# Mutations in a minibinder against an ASCH domain-containing protein

The binder covered a surface of aromatic rings, prolines and basic side chains, spread over the strands, loops and a helix of an ASCH domain-containing protein from Pseudomonadota. The 88-residue starting design met this surface mainly through its third and fourth strands, nearby loops and first helix. All structures and binding outcomes were computed rather than measured, and may be mistaken.

Target sequence: MDLILPLKRKWFEQIQQGIKPFEYRLKTEYWRRRLEGKSYTNVIFTLGYPRRNDETRRIKKPYAGYEIQTVICDEWSNQPQEVYAIHVMQPANR

Starting binder sequence: MKKSIKRTLKLDKNSKFIVEVEKVGNRYYFEIYYVEKSHPVKELVGMLAGKVENGKIIFDYEEDFATHFFYDKKELTKFMEKLIKELQ

Co-folded model of the target and the binder:
């Protein structure tokens, strides 16, 4: 089973450029049900509204879990928010 | 002429989806936000598009919707079809 994460263009492009180590989601009951205690094979990042045959709007990576972080960003009222920080880049081996 | 609406679907006393839909030609483009009382801000959780056939929405990629909204699919689909009727 794969975790599917829709993104706006700005964030999708950062993943393509290899400069975005995490995708953030608010630590809500919605994401708790989907992330905590769940195993996924892959994470799939999508751009906008991909048509069935449009692989240019999909980035598939092995799922590497998440961390809990506190972040501040404009999208969430510039207030500290607890988030699931879902790995985009593979963590270095131990 | 631009056609779009924004409506709220209550999930329970603590949480809701805010669903925005835009009609472009014969296609409908949804943005779905989630809000719960414990967090003061809404979060984008889904982007879905499709067309209507016989009063039912057909998504461009069914697997995305089924996986993305697994727990809420039935209720959300019914609500989205209602919104499409409002835009017609």
């Amino acid at each position: 089973m794969d975790l599917i994460l829709p993104l706006k263009r700005k964030w999708f492009e950062q993943i393509q450029q290899g400069i975005k180590p995490f995708e953030y989601r608010l630590k809500t009951e919605y994401w708790r049900r989907r992330l905590e205690g769940k195993s996924y094979t892959n994470v799939i990042f999508t751009l906008g509204y991909p048509r069935r045959n449009d692989e240019t709007r999909r980035i598939k990576k092995p799922y590497a879990g998440y961390e809990i972080q506190t972040v501040i960003c404009d999208e969430w009222s510039n207030q500290p928010q607890e988030v699931y920080a879902i790995h985009v880049m593979q963590p270095a081996n131990r | 002429m631009k056609k779009s609406i924004k409506r709220t679907l209550k999930l329970d006393k603590n949480s809701k989806f805010i669903v925005e839909v835009e009609k472009v030609g014969n296609r409908y483009y949804f943005e779905i936000y989630y809000v719960e009382k414990s967090h003061p801000v809404k979060e984008l959780v889904g982007m879905l598009a499709g067309k209507v056939e016989n009063g039912k929405i057909i998504f461009d990629y069914e697997e995305d919707f089924a996986t993305h909204f697994f727990y809420d699919k039935k209720e959300l689909t019914k609500f989205m079809e209602k919104l499409i009727k409002e835009l017609q």

Every mutation was in the binder, and each round began from the best design so far. Mutations were carried forward only where stated.

## Round 1

The binder received tyrosine in place of Glu43 and glutamate in place of Asp60. Glu43, on strand 4, had packed against target Arg25, Leu26, Trp31 and Trp76, hydrogen-bonding to the Leu26 backbone and Trp31. Loop residue Asp60 had formed a salt bridge with target Arg51.

Binding was predicted to be far looser than for the starting design. The variant could not be placed reliably on the target. Loss of the glutamate's hydrogen bonds was a plausible cause, although the two mutations were not separated.

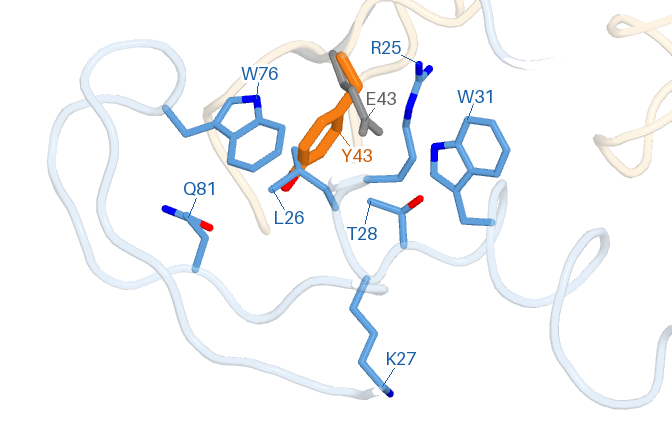
Tyrosine (orange) in place of Glu43 (gray), overlaid on the earlier pose, with target Arg25, Leu26, Trp31 and Trp76 in blue. Each close-up shows one of several predicted models, with close polar atoms joined by dashes; some don't hold up in repeat predictions, and the text doesn't count them.

## Round 2

This round put lysine in place of Arg27 and valine in place of Met47. Arg27, on strand 3, had rested against the like-charged target Arg51, and Met47, on strand 4, against target Pro6, Gly48 and Tyr49.

Modelled binding deteriorated relative to the starting design. Lys27 retained the unfavorable charge pairing, and Val47 reached the same three residues, while binder Tyr61 left target Arg58. A short, branched side chain may have fitted this patch less well than flexible methionine.

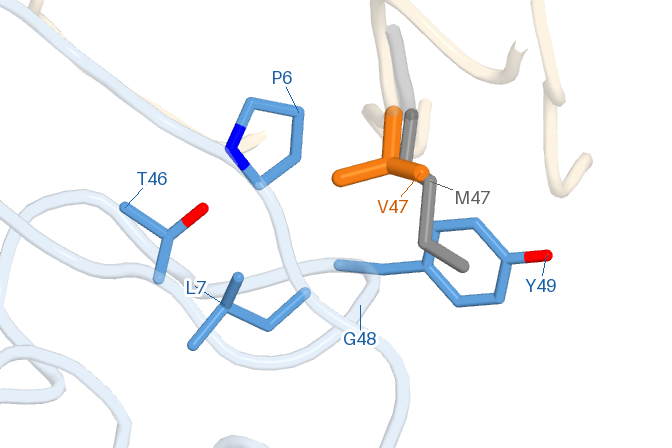
Valine in place of Met47, with target Pro6, Gly48 and Tyr49.

## Round 3

The mutations were lysine in place of His39 and methionine in place of His68. Loop residue His39 had touched target Thr28, and His68, on helix 1, had made backbone hydrogen bonds with target Tyr30 and Arg34.

The pair improved predicted affinity and was carried forward. Lys39 added a hydrogen bond to the backbone of target Lys27, while Met68 kept the backbone bonds and reached target Ile4. Either the polar bond or the hydrophobic contact could have outweighed the packing lost at target Trp76 and Lys8.

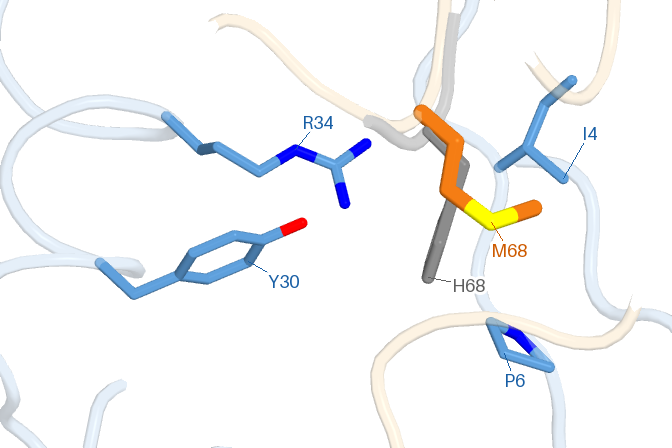
Methionine in place of His68, with target Ile4, Tyr30 and Arg34.

## Round 4

Strand 4 received leucine in place of Met47 and glycine in place of Ala49. Both original residues had lain against target Tyr49, and Met47 also against target Pro6 and Gly48.

Affinity was expected to decrease from that of the best design so far. Leu47 kept methionine's partners, but Gly49 only grazed the tyrosine, and binder Asp64 lost a salt bridge with target Arg58. Removing alanine's methyl group probably cost packing and may have loosened the strand.

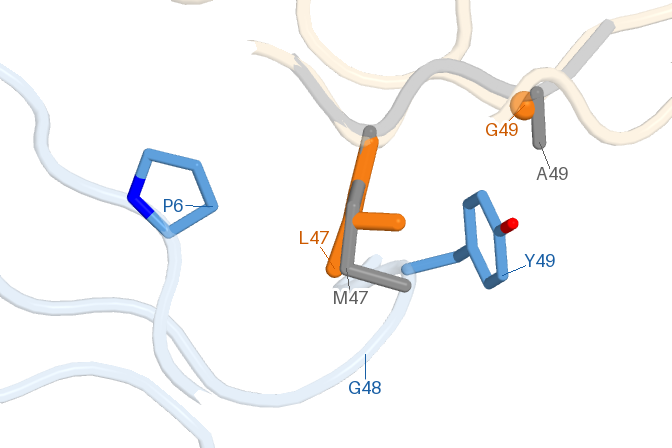
Leucine in place of Met47 and glycine in place of Ala49, with target Pro6, Gly48 and Tyr49.

## Round 5

Leucine in place of Met47 was paired with tyrosine in place of Asp60. Met47 had covered target Pro6, Gly48 and Tyr49, whereas Asp60 by now only brushed target Arg51 and Arg52.

The combination was computed to destabilize binding. Leu47 again kept the same partners, Tyr60 scarcely reached target Pro50, and binder Phe69 left target Tyr30. The recurring losses suggested a preference for methionine at position 47, though no variant isolated it.

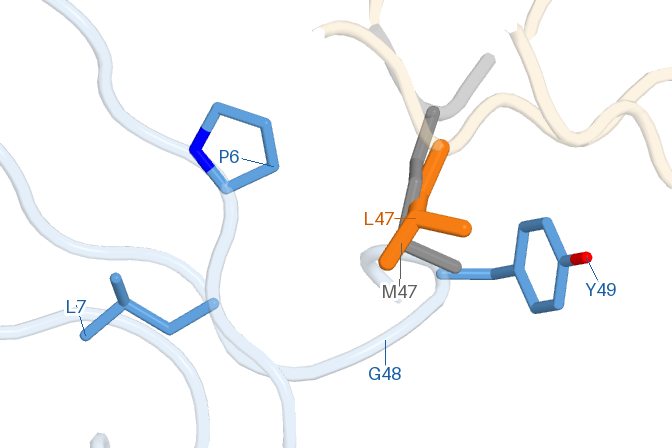
Leucine in place of Met47, with target Pro6, Leu7, Gly48 and Tyr49.

## Round 6

This variant carried tryptophan in place of Glu36 and leucine in place of Glu43. Glu36, on strand 3, had touched target Thr28 and hydrogen-bonded to the backbone of target Glu29. Glu43 had bonded to target Leu26 and Trp31.

Predicted affinity was severely compromised, and no dependable bound arrangement emerged. Neither new side chain could accept hydrogen bonds as a carboxylate does, so two polar anchors were probably removed together.

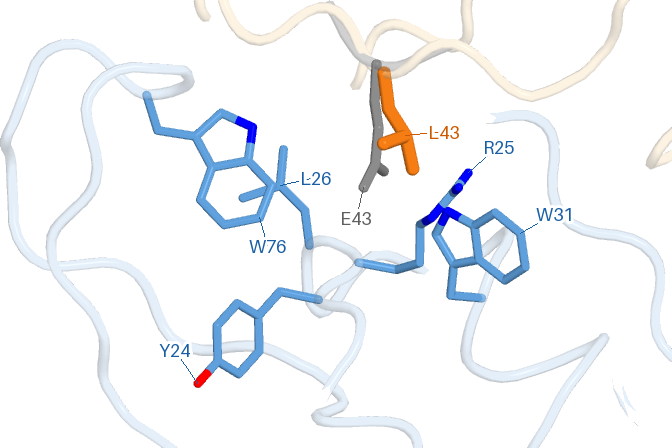
Leucine in place of Glu43, overlaid on the earlier pose, with target Arg25, Leu26 and Trp31.

## Round 7

The binder received phenylalanine in place of Val45 and tryptophan in place of Met68. Val45, on strand 4, had sat against target Tyr30 and Trp31. Met68 had touched target Ile4 and made backbone bonds with target Tyr30 and Arg34.

The complex was predicted to be much looser than with the best design so far. Its geometry was too uncertain to assign contacts, but two large rings may have overcrowded the space around target Tyr30.

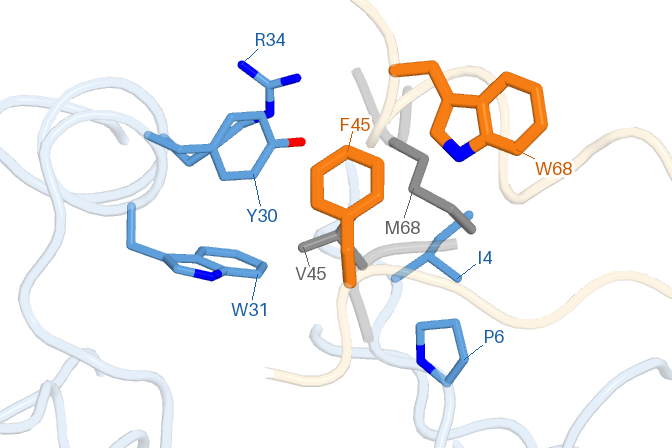
Phenylalanine in place of Val45 and tryptophan in place of Met68, with target Ile4, Tyr30, Trp31 and Arg34.

## Round 8

This round put methionine in place of Arg27 and asparagine in place of Glu63. Arg27 had lain near target Arg51, and Glu63, on helix 1, had grazed target Ile4.

Modelled binding deteriorated. Neither new residue held a steady contact, and binder Lys39, Pro40 and Tyr61 lost interactions with target Lys27, Gln81 and Arg52, respectively. Relieving the charge repulsion was apparently insufficient, and the local contacts did not explain these distant losses.

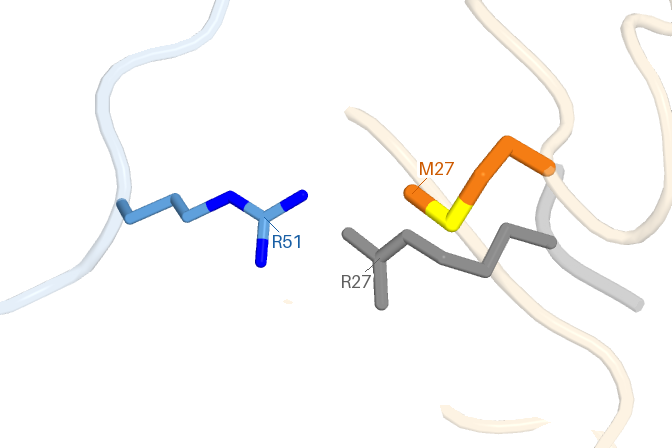
Methionine in place of Arg27, with target Arg51.

## Round 9

The mutations were glutamate in place of Tyr29 and alanine in place of Leu44. Tyr29, on strand 3, had packed against target Tyr49. Leu44, on strand 4, had touched target Pro6 and made a backbone hydrogen bond with target Arg25.

The pair greatly weakened predicted affinity. Neither replacement stayed in contact, and target Tyr49 also lost its interactions with binder Phe30 and Ala49. One or both sites probably needed a sizeable nonpolar surface.

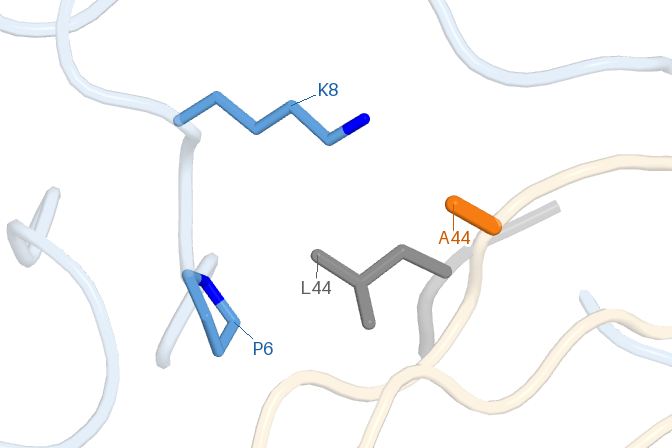
Alanine in place of Leu44, with target Pro6 and Lys8.

## Round 10

This variant carried arginine in place of Glu31, on strand 3, and alanine in place of Leu48, on strand 4. Both original residues had only skimmed target Tyr49.

Affinity was expected to fall sharply. Arg31 found no stable partner, Ala48 remained marginal, and backbone bonds from binder Leu44 to target Arg25 and binder Met68 to target Arg34 disappeared. Because Glu31 had paired with target Lys8 in the starting design, reversing its charge may have introduced repulsion.

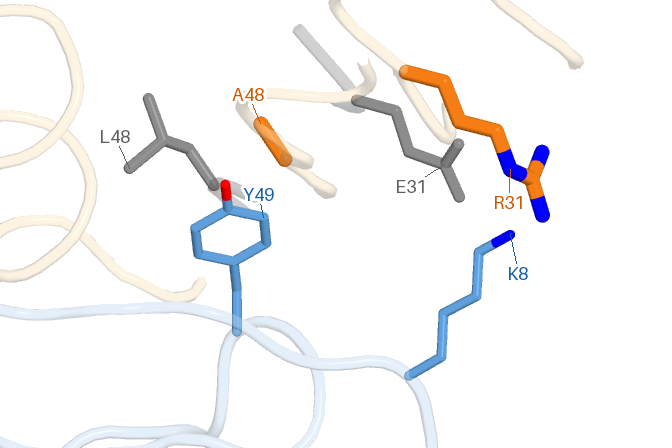
Arginine in place of Glu31 and alanine in place of Leu48, with target Lys8 and Tyr49.

## Round 11

The binder received valine in place of Leu48 and asparagine in place of Tyr61. Leu48 had grazed target Tyr49. Loop residue Tyr61 had packed against target Arg51, Arg52 and Arg58 and hydrogen-bonded to the backbone of target Asn53.

The mutations were computed to stabilize binding and were carried forward. Val48 remained peripheral, and Asn61 only brushed target Pro50, Arg52 and Arg58, while binder Leu44 regained target Lys8. The contacts did not readily explain the gain, though valine's preference for strands may have contributed.

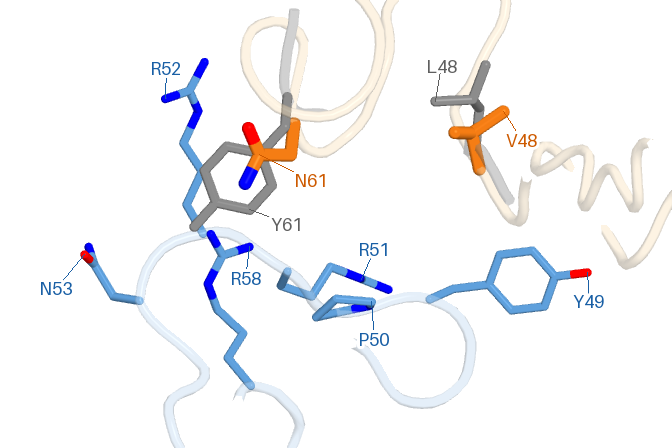
Asparagine in place of Tyr61 and valine in place of Leu48, with target Tyr49, Pro50, Arg51, Arg52 and Arg58.

## Round 12

This round put tyrosine in place of Glu43 and tyrosine in place of Phe70. Glu43 had retained its hydrogen bonds to target Leu26 and Trp31, whereas Phe70, on helix 2, had no lasting target contact.

Binding was predicted to be far looser than for the best design so far. Tyr43 lay against target Arg25 and Trp31 but made neither hydrogen bond, and binder Leu44 lost its backbone bond to that arginine. Tyr70 hardly reached target Met1. Aromatic packing seemed a poor substitute for the carboxylate.

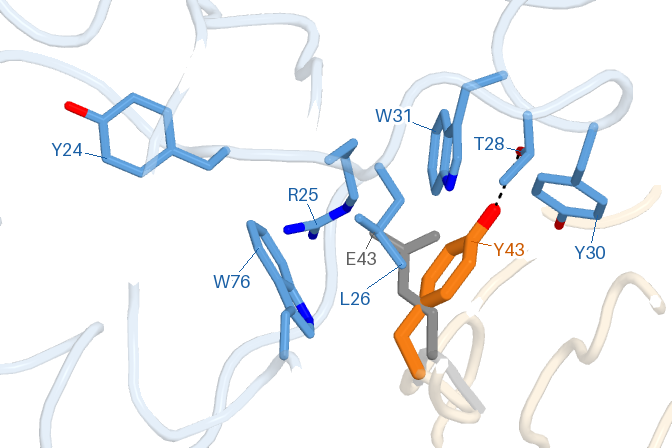
Tyrosine in place of Glu43, with target Arg25, Leu26 and Trp31.

## Round 13

The mutations were phenylalanine in place of Leu44 and glutamate in place of Asp72. Leu44 had touched target Lys8 and made a backbone bond with target Arg25. Asp72, on helix 2, had formed a salt bridge with target Arg34.

Modelled binding improved, and both mutations were carried forward. Phe44 spread across target Pro6, Leu7 and Lys8, while Glu72 preserved the salt bridge. The ring's broader packing may have offset lost backbone bonds to target Arg25 and Tyr49, although the longer acid could also have helped.

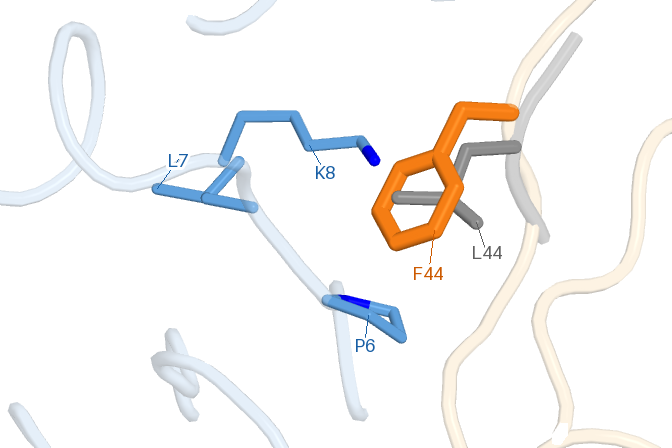
Phenylalanine in place of Leu44, with target Pro6, Leu7 and Lys8.

## Round 14

Leucine in place of Val48 and tyrosine in place of Asn61 restored two starting residues. Val48 had skimmed target Tyr49 and Pro50, and Asn61 had settled against target Pro50 and Arg51.

The reversal weakened predicted affinity. Leu48 stayed marginal and Tyr61 rested on target Arg58, while binder Asp64 left target Pro50 and binder Tyr71 lost its bond to the backbone of target Arg33. This agreed with round 11 and suggested that the smaller pair let other residues seat better.

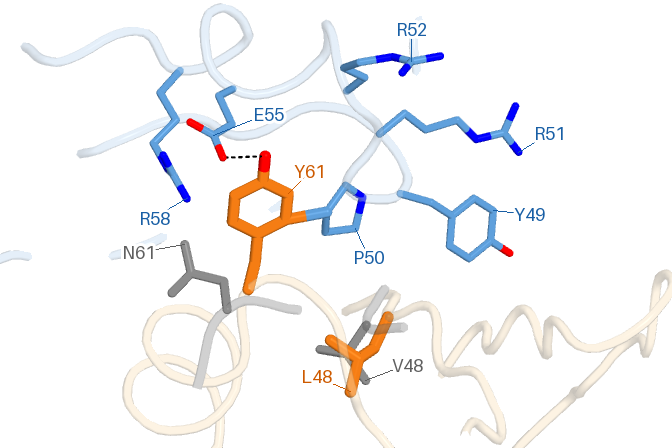
Tyrosine in place of Asn61 and leucine in place of Val48, with target Tyr49, Pro50, Arg51 and Arg58.

## Round 15

This variant carried tryptophan in place of Glu43 and phenylalanine in place of Asp60. Besides making its two hydrogen bonds, Glu43 had packed against target Arg25, Leu26 and Trp76. Asp60 had grazed target Pro50 and Arg52.

Affinity was expected to drop steeply. Trp43 kept all three packing partners but neither hydrogen bond, and Phe60 only brushed target Tyr49. This again pointed to the polar bonds as glutamate's likely contribution.

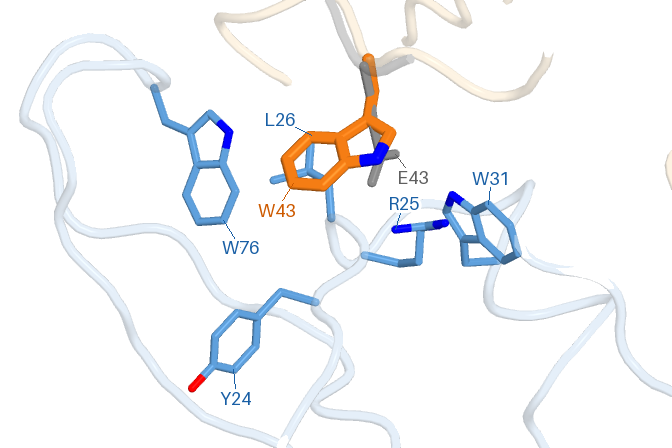
Tryptophan in place of Glu43, with target Arg25, Leu26, Trp31 and Trp76.

## Round 16

The binder received glycine in place of Ala49 and leucine in place of Asn61. Ala49 had rested on target Tyr49, and Asn61 on target Pro50 and Arg51.

The pair was computed to destabilize binding. Leu61 kept both partners and added target Arg52, but Gly49 nearly lost the tyrosine, and binder Asp64 left target Pro50. As in round 4, the missing methyl group was a plausible cause.

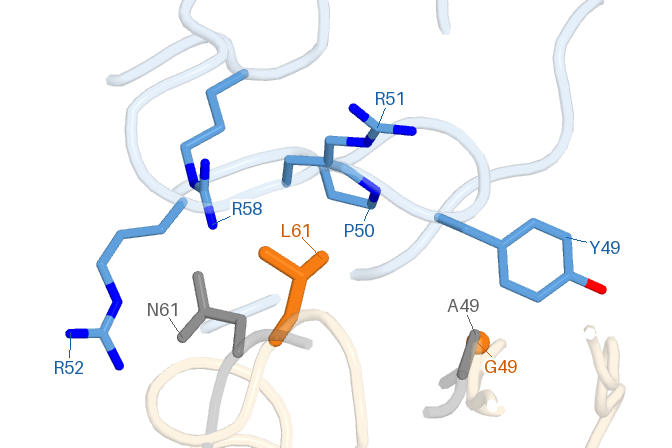
Leucine in place of Asn61 and glycine in place of Ala49, with target Tyr49, Pro50, Arg51 and Arg52.

## Round 17

This round put glutamine in place of Arg27 and phenylalanine in place of Asp60. Arg27 had remained near the like-charged target Arg51, and Asp60 had skimmed target Pro50 and Arg52.

Predicted affinity was roughly conserved, and the mutations were not retained. Gln27 grazed target Arg51 and Phe60 packed against it, while binder Asn61 and Asp64 lost their packing with target Pro50. Gains and losses may have cancelled. The tolerance of Phe60 here further implicated Trp43 in round 15.

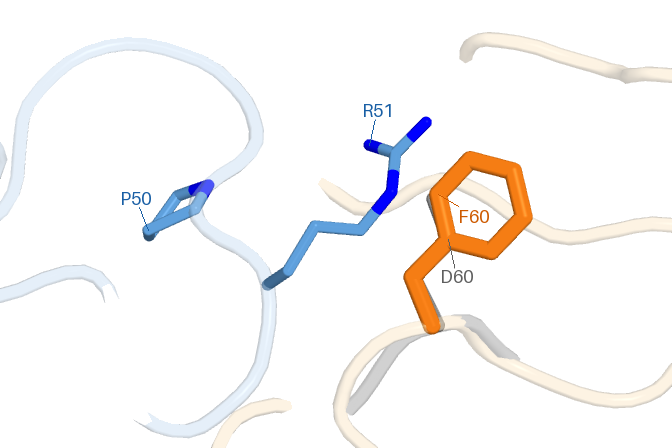
Phenylalanine in place of Asp60, with target Pro50 and Arg51.

## What the predictions favored

The best design overall came from round 13 and carried Lys39, Phe44, Val48, Asn61, Met68 and Glu72. It was predicted to bind far better than the starting design, with a confidently modelled interface.

Final binder sequence: MKKSIKRTLKLDKNSKFIVEVEKVGNRYYFEIYYVEKSKPVKEFVGMVAGKVENGKIIFDNEEDFATMFFYEKKELTKFMEKLIKELQ

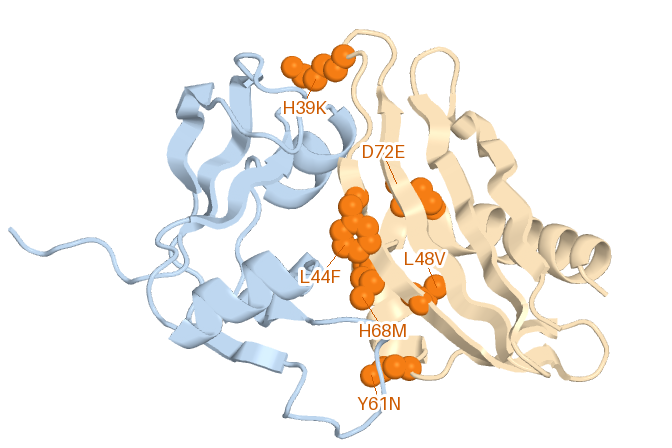
The final complex, with the target pale blue, the binder pale orange and side chains that differ from the start as orange spheres.

The predictions most consistently favored glutamate at binder position 43, hydrogen-bonded to target Trp31 and the backbone of target Leu26. They also favored a design that met the basic surface with acids: binder Glu31, Asp64 and Glu72 paired with target Lys8, Arg58 and Arg34, respectively, while binder Glu36 bonded to the target backbone.

The favored packing placed binder Tyr29, Met47 and Ala49 around target Tyr49, binder Phe44 across target Pro6 to Lys8, compact Val45 against target Tyr30, and flexible Met68 against target Ile4 and Pro6. Binder Val48 and Asn61 were preferred as a pair, and Lys39 together with Met68, while positions 27 and 60 tolerated one joint replacement.

The predictions disfavored aromatic or aliphatic replacements for binder Glu43, branched residues at 47, glycine at 49, and large rings at both 45 and 68. They also disfavored variants with a positive charge at 31 or without the nonpolar side chains at 29 and 44. Because every round combined two mutations, each single-position preference remained an inference.